User: The target is D,D-heptose 1,7-bisphosphate phosphatase, a bacterial enzyme.

Target sequence: MANKAIFFDRDGTLNEDVDYLYEPEKFIWVEGAVAAIRWANAHGYIVVVVTNQSGIARGYYDEAAVLRLHDWMNAQLTKHGAHIDAFYYCPHHPEAEIPAYRKPCDCRKPAPGMILRAIREHDIDPAASYLFGDGARDIEAAESAGVRGVRYTGGSLLDCVQAAVESPRYNEWI

Starting nanobody: QVQLVESGGGLVQAGGSLRLSCAASGSTSGINTMGWYRQAPGKQRELVAAIGSFGITVYADSVKGRFTLSRDNAKNTVYLQMNSLKPEDTAVYYCNVGARYSYWGQGTQVTVSS

A model of the two together, with the target as the first chain:
């Protein structure tokens, strides 16, 4: 049986966007983010983060710094009875200062590569799944992968998730 | 407060294998990431591989498929299995441990002859 998933963008969706965030002491959870993750865990969703991390391409931090922050995030979530099942990040940018990251890729949102990789690696049914993100590129990436994209525009992320997942699909009646 | 003991470096022919280990001791209760960086002469230090306490790994593209990082949380030890070694892998390899502070080993030389 295929799994259902909730994908989250990181910066601007799970955490407050402070530009090139890699340090746990600067990390601030968005209102309702921990509760949204816990809700998803309790309702049988695989929770997946998909994030562009162009700071790697610019040389501001490396991939290990991103791993450290993501490991710290799960340590904090564990204290609240929650967890993220997988993290995907794109280290590339077409204008990268570091040549190894200045290359075409299919993972940098709005391209769907991170979502497609998660679908393959976790046996996810995209039609049963959602992505929450604060930018147009998040929605475009989700829809290109066959996942319903939901724009987060502020307030409680838990309320946003519950409203999207628990609402009837009105498009089926038109 | 964290001491790192590295081992396993040396000289090997291209195509060969080496296994590096790094054991952390002292005030180890806050360790969340462990891994390896390397520095070739005249080059900047670069990430090789890192692993978190929940088992998530990252690898540099240049080593993916050839190197395998593993971790024994009970021993606070990280292992780097290096297969299919190339002359380009020649460098000093540094253990790195992430906790409240970042800790570095003294480095171990890996030399891959053609």
């Amino acid at each position: 049986m295929a799994n259902k998933a909730i994908f989250f963008d990181r910066d601007g969706t799970l955490n407050e966007d402070v530009d090139y965030l890699y340090e746990p002491e600067k990390f601030i959870w968005v209102e309702g983010a921990v509760a949204a993750i816990r809700w998803a865990n309790a309702h049988g969703y695989i929770v997946v983060v998909v994030t562009n991390q162009s700071g790697i391409a610019r040389g501001y931090y490396d991939e290990a710094a991103v791993l450290r922050l993501h490991d710290w995030m799960n340590a904090q979530l564990t204290k609240h009875g929650a967890h993220i099942d997988a993290f995907y990040y794109c280290p590339h940018h077409p204008e990268a200062e570091i040549p190894a990251y200045r290359k075409p890729c299919d993972c940098r949102k709005p391209a769907p590569g991170m979502i497609l990789r998660a679908i393959r690696e976790h046996d996810i049914d995209p039609a049963a799944s959602y992505l929450f993100g604060d930018g147009a590129r998040d929605i475009e990436a989700a829809e290109s992968a066959g996942v319903r994209g939901v724009r987060y525009t502020g307030g409680s992320l838990l309320d946003c998730v519950q409203a999207a997942v628990e609402s009837p699909r009105y498009n089926e009646w038109i | 407060q964290v001491q790192l003991v590295e081992s396993g470096g040396g000289l090997v022919q291209a195509g060969g294998s080496l296994r590096l280990s790094c054991a952390a001791s002292g005030s180890t209760s806050g360790i969340n990431t462990m891994g390896w960086y390397r520095q070739a002469p005249g080059k900047q230090r670069e990430l090789v591989a890192a692993i978190g306490s929940f088992g998530i790994t990252v690898y540099a593209d240049s080593v993916k498929g050839r190197f395998t990082l593993s971790r024994d949380n009970a021993k606070n030890t990280v292992y780097l299995q290096m297969n299919s070694l190339k002359p380009e892998d020649t460098a000093v390899y540094y253990c790195n441990v992430g906790a409240r502070y970042s800790y570095w080993g003294q480095g171990t030389q890996v030399t891959v002859s053609s």

Reply: All structures and effects on binding here are a model's predictions, presumably reasonable guesses but not measurements.

User: Numbering each chain sequentially, what does the nanobody mutation Val58→Phe do?

Reply: Predicted binding is weaker. Val58, in CDR2, rests against the target's Glu63, Leu67 and Tyr89. With Phe the model finds no reliable complex, perhaps because the ring is too bulky.

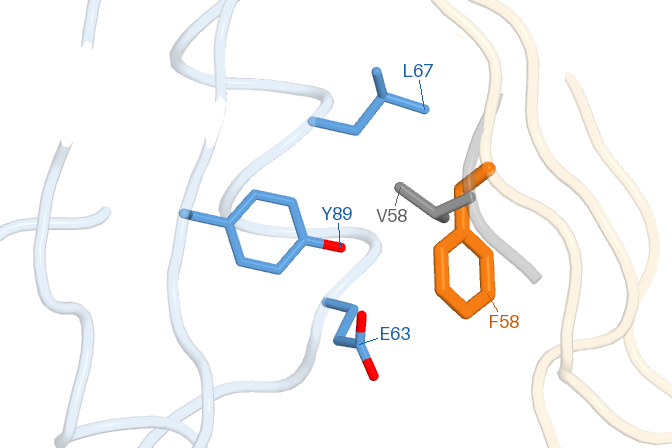
Val58→Phe beside target Glu63, Leu67 and Tyr89, with the old side chain gray, the new one orange and target residues blue. The close-ups each come from a single predicted structure, whose polar contacts are dashed; the description keeps to bonds found in a majority of the models.

User: What about Asn32→His with Thr33→Ser, in CDR1?

Reply: The calculation disfavors the pair. Asn32 only grazes the target, while Thr33 lies against its Leu67 and Arg68. The variant's placement is uncertain. Losing threonine's methyl group may cost packing, but either mutation could be responsible.

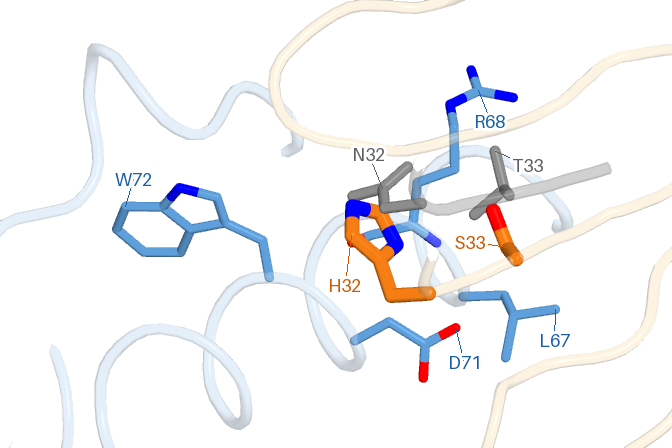
Asn32→His and Thr33→Ser near target Leu67, Arg68, Asp71 and Trp72.

User: And Ser53→Arg?

Reply: It weakens predicted binding. Ser53, in CDR2, hydrogen-bonds to the target's Asp71 through both backbone and side chain. Arg offers a complementary charge but yields no dependable pose, suggesting that a short hydrogen-bond donor fits better.

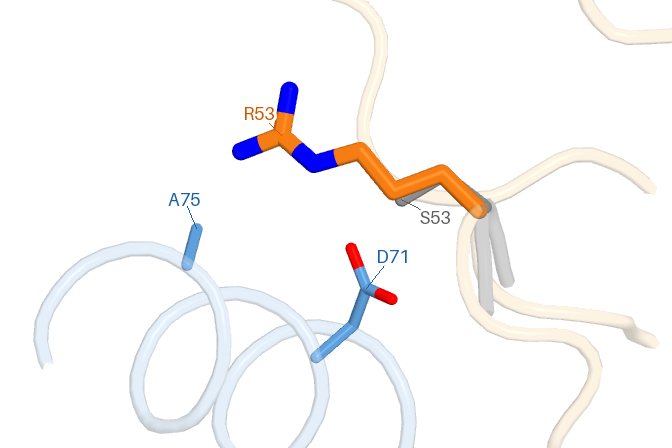
Ser53→Arg with target Asp71 and Ala75.

User: How does Ile51→Val with Ser53→Asn fare?

Reply: Predicted binding is weaker, so the starting design remains the parent sequence. Ile51, in CDR2, just brushes the target's Leu67, and the variant has no settled position. Asn may fail to reproduce serine's bonds to target Asp71, though its effect is not isolated.

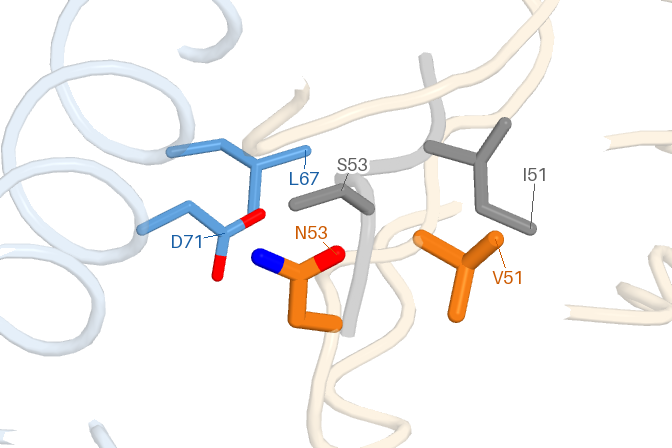
Ile51→Val and Ser53→Asn near target Leu67 and Asp71.

User: What happens with Gly52→Leu and Val58→Tyr?

Reply: This CDR2 pair is disfavored by the calculation. Gly52 lightly touches the target's Leu67 and Asp71, and Val58 also meets Leu67. Both replacements add bulk, so crowding could explain why no convincing complex forms.

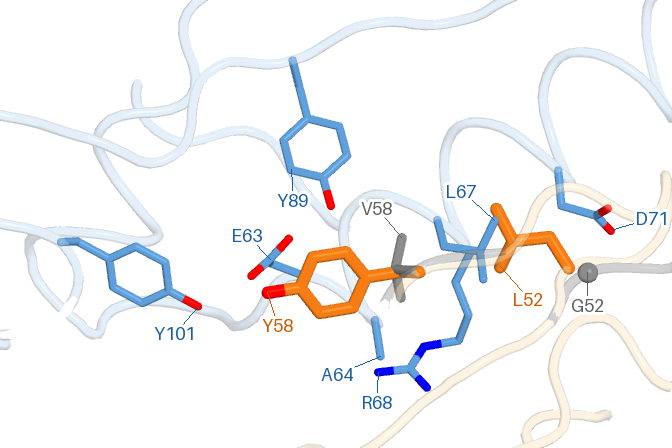
Gly52→Leu and Val58→Tyr laid onto the parent's pose, near target Glu63, Leu67, Asp71 and Tyr89.

User: Next is Ile51→Leu with Tyr101→Gly.

Reply: Predicted binding is much stronger, and this becomes the parent sequence. Leu51 grazes the target's Leu67 just as Ile did. In CDR3, Tyr101 has no steady contact, and Gly101 only brushes target Arg68.

Elsewhere, the nanobody's Thr33 gains a hydrogen bond to target Asp71, Leu47 meets target Asp62, and Ala50 meets target Ala64. Thr33 stops packing against target Leu67, and Phe54 against Asp71. The mutated residues' own contacts do not explain the gain. The nanobody may sit slightly differently, and neither mutation can be credited alone.

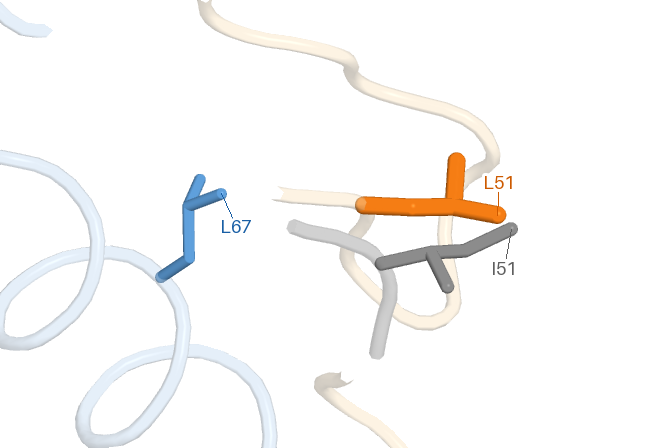
Ile51→Leu beside target Leu67.

User: What does Val58→Phe do on this new parent?

Reply: It weakens predicted binding here too. Val58 contacts the target's Glu63 and Leu67, whereas Phe keeps only Glu63. The nanobody's Thr33 gains packing and a hydrogen bond to the backbone at target Leu67, but its framework Asp61 loses a salt bridge with target Lys103. The ring seems to shift the interface.

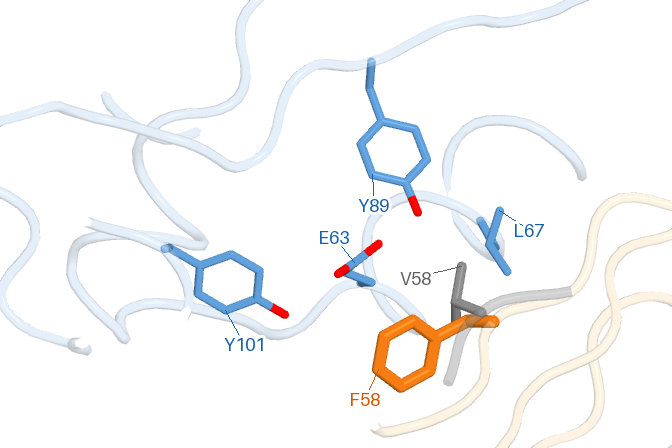
Val58→Phe with target Glu63, Leu67, Tyr89 and Tyr101.

User: And Leu51→Tyr with Gly52→Lys?

Reply: The calculation strongly disfavors them. Both original residues make only glancing contact around the target's Leu67, and the variant cannot be placed reliably. Larger side chains may distort CDR2 or collide with the target's helix.

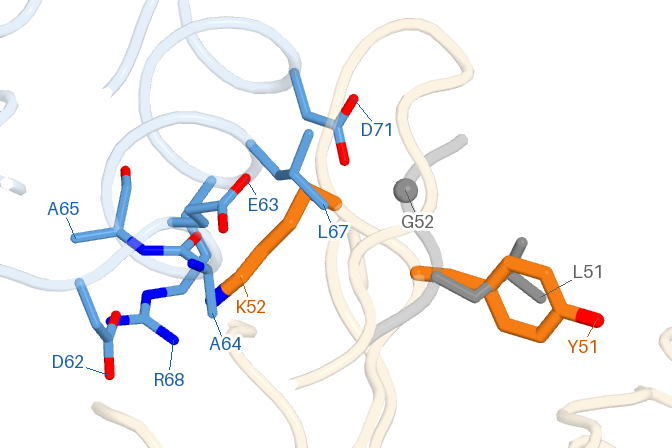
Leu51→Tyr and Gly52→Lys laid onto the parent's pose, near target Ala64, Leu67, Arg68 and Asp71.

User: How about Ala50→Glu with Arg100→Tyr?

Reply: Predicted binding is far weaker. Ala50, in CDR2, sits against the target's Ala64, and Arg100, in CDR3, forms a salt bridge with target Glu25. No trustworthy pose remains. Putting a charge into a small nonpolar contact and removing an ion pair are both plausible costs.

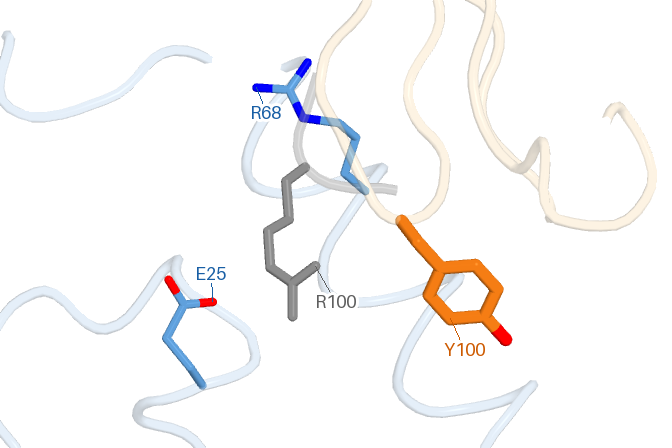
Arg100→Tyr laid onto the parent's pose, with target Glu25 and Arg68.

User: What comes of Ser53→Thr with Gly98→Pro?

Reply: They greatly weaken predicted binding, leaving the pose uncertain. Thr keeps the kind of hydroxyl that Ser53 offers the target's Asp71, but its methyl may crowd the site. Alternatively, Pro may reshape CDR3 where Gly98 skims target Arg68.

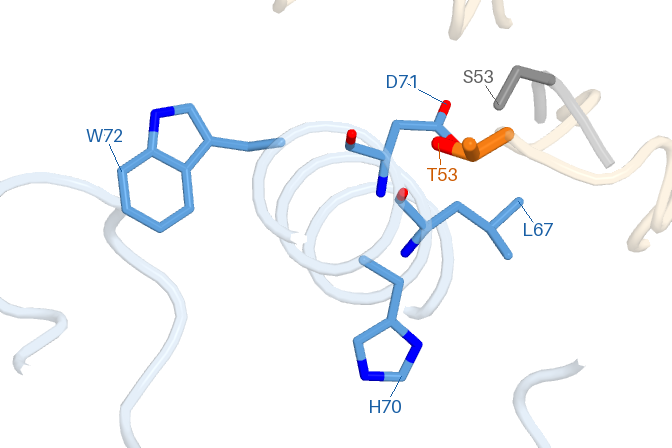
Ser53→Thr laid onto the parent's pose, near target Leu67, His70, Asp71 and Trp72.

User: And Thr33→Phe with Ala99→Ile?

Reply: This pair is strongly disfavored by the calculation. Thr33 lies against the target's Arg68 and hydrogen-bonds to its Asp71, while Ala99, in CDR3, grazes Arg68. The model cannot settle on a complex, possibly because two larger side chains crowd that arginine.

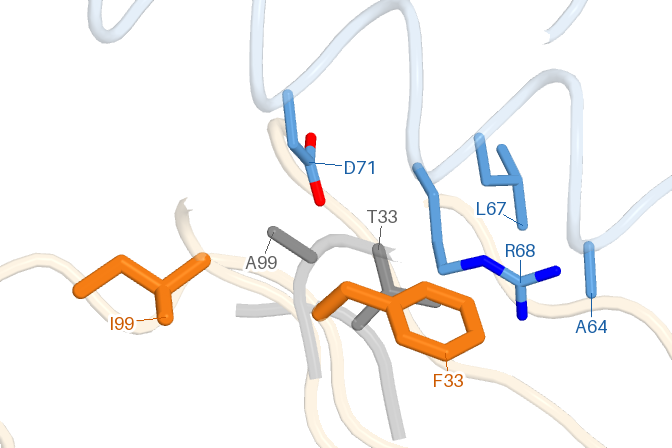
Thr33→Phe and Ala99→Ile near target Ala64, Leu67, Arg68 and Asp71.

User: What about Thr33→Arg with Leu51→Ala?

Reply: Predicted binding is much weaker, with no reliable placement. Arg would put a long, positive side chain where Thr33 meets the target's positive Arg68. Ala may also remove support for CDR2, although Leu51 hardly contacts the target.

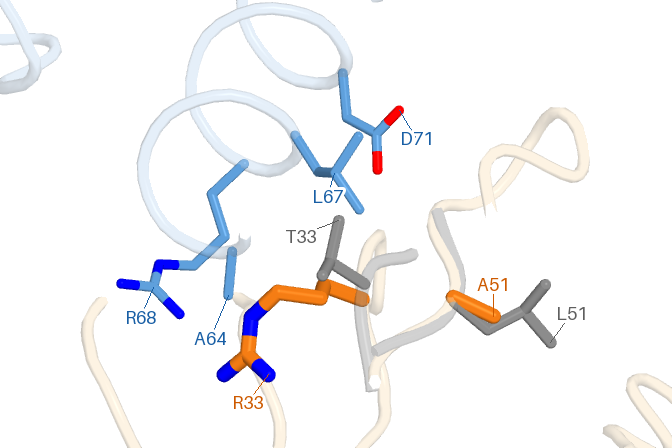
Thr33→Arg and Leu51→Ala laid onto the parent's pose, near target Leu67, Arg68 and Asp71.

User: What does Thr33→Val do alone?

Reply: The calculation favors it, and it joins the parent sequence. Val gives up threonine's hydrogen bond to the target's Asp71 but nestles against Leu67, Arg68 and Asp71. The nanobody's Phe54 gains packing against target Asp71 and Ala75, as does Ile56 against target Phe87. Meanwhile, nanobody Asn32, Leu47 and Ala50 lose packing against target Asp71, Asp62 and Ala64, respectively.

Val has nearly threonine's shape, with a methyl replacing the hydroxyl, so nonpolar packing appears worth more here than that hydrogen bond.

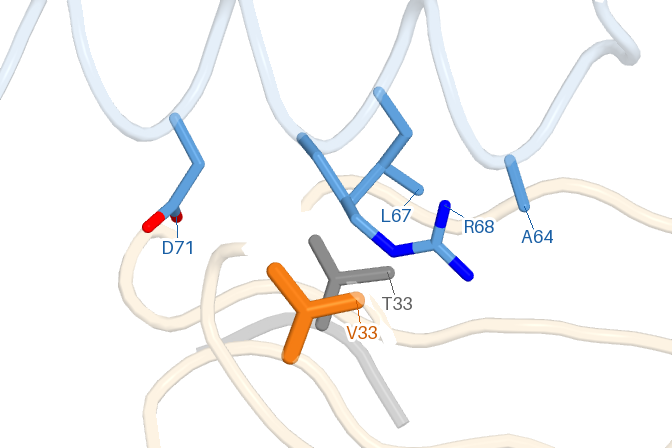
Thr33→Val with target Ala64, Leu67, Arg68 and Asp71.

User: And Ile56→Met?

Reply: Predicted binding is stronger, so Met56 is carried forward. In CDR2, Ile56 contacts the target's Leu67 and Phe87. Met keeps those contacts and also reaches target His70 and Asp71. Its longer, flexible side chain probably follows this surface more closely than branched Ile.

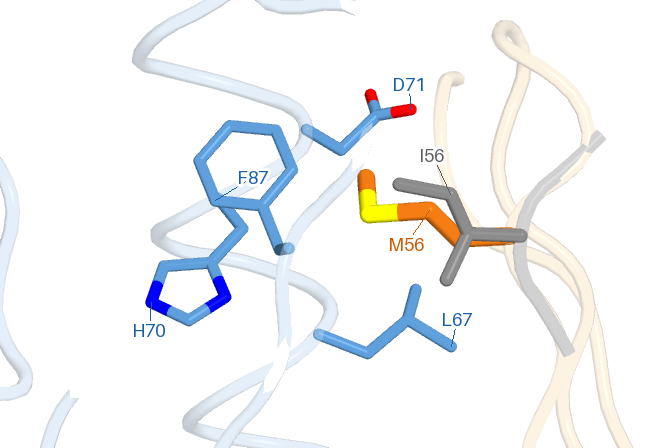
Ile56→Met with target Leu67, His70, Asp71 and Phe87.

User: How does Met56→Tyr with Val58→Asn fare?

Reply: The calculation strongly disfavors it and gives no dependable complex. Met56 and Val58 both cover the target's Leu67. A rigid ring may not follow methionine's path, and polar Asn is probably a poor partner for leucine, but their effects cannot be separated.

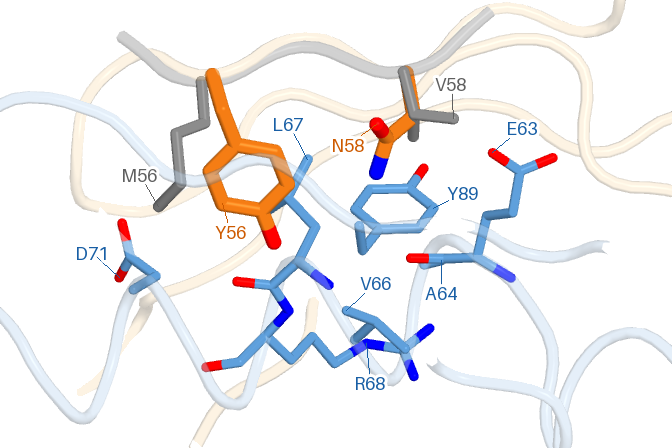
Met56→Tyr and Val58→Asn laid onto the parent's pose, near target Glu63, Leu67, Asp71 and Tyr89.

User: What about Val33→Asp?

Reply: Predicted binding is far weaker. Val33 fits against the target's Leu67, Arg68 and Asp71, whereas the Asp variant has no credible pose. Although Asp could pair with Arg68, burying its charge beside Leu67 and the negative Asp71 probably costs more.

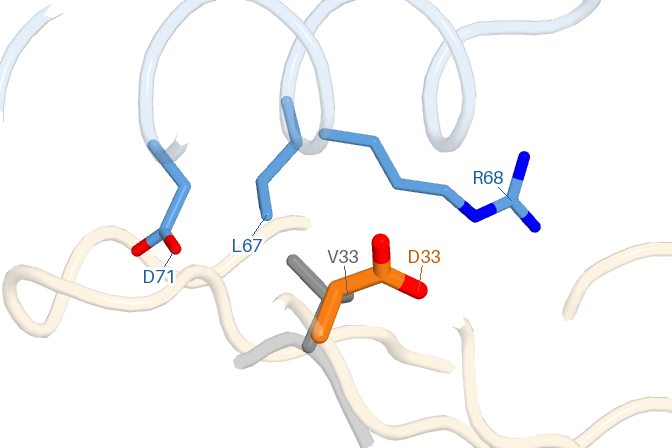
Val33→Asp laid onto the parent's pose, with target Leu67, Arg68 and Asp71.

User: Which design is best overall?

Reply: The one carrying Thr33→Val, Ile51→Leu, Ile56→Met and Tyr101→Gly. Its predicted binding is much stronger than the starting design's, and its interface is modelled with confidence.

Its sequence is: QVQLVESGGGLVQAGGSLRLSCAASGSTSGINVMGWYRQAPGKQRELVAALGSFGMTVYADSVKGRFTLSRDNAKNTVYLQMNSLKPEDTAVYYCNVGARGSYWGQGTQVTVSS

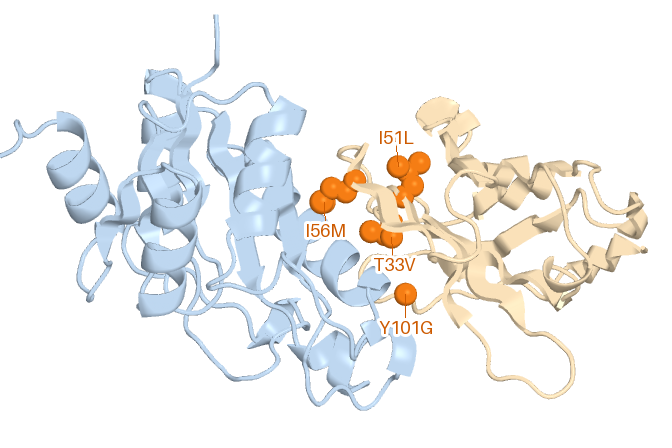
The whole final complex, with the target pale blue, the nanobody pale orange and side chains that differ from the start as orange spheres.

User: What does this target want from a binder?

Reply: The predictions favor close packing along the target's helix from Glu63 to Ala75, especially around Leu67. On the nanobody, that means compact, nonpolar Val at 33 and 58, and flexible Met at 56 reaching to target Phe87. Leu51 and Gly101 are favored as a pair, despite little direct contact.

Small, polar Ser53 hydrogen-bonds to target Asp71, and every variant replacing it is disfavored. The best model also has Phe54 against target Asp71, Asn74 and Ala75, and framework Leu47 against target Glu63 and Ala64. Nanobody Tyr37 hydrogen-bonds to target Asp62 and Arg68, nanobody Asn96 to Arg68, and Arg100 pairs with target Glu25. None of these supporting residues is tested alone.

The predictions argue against Asp at nanobody position 33, Arg at 53 and an aromatic ring at 58. On the weaker evidence of paired mutations, they also favor avoiding bulky side chains at 33 and 52, a ring at 56 and a charge at 50.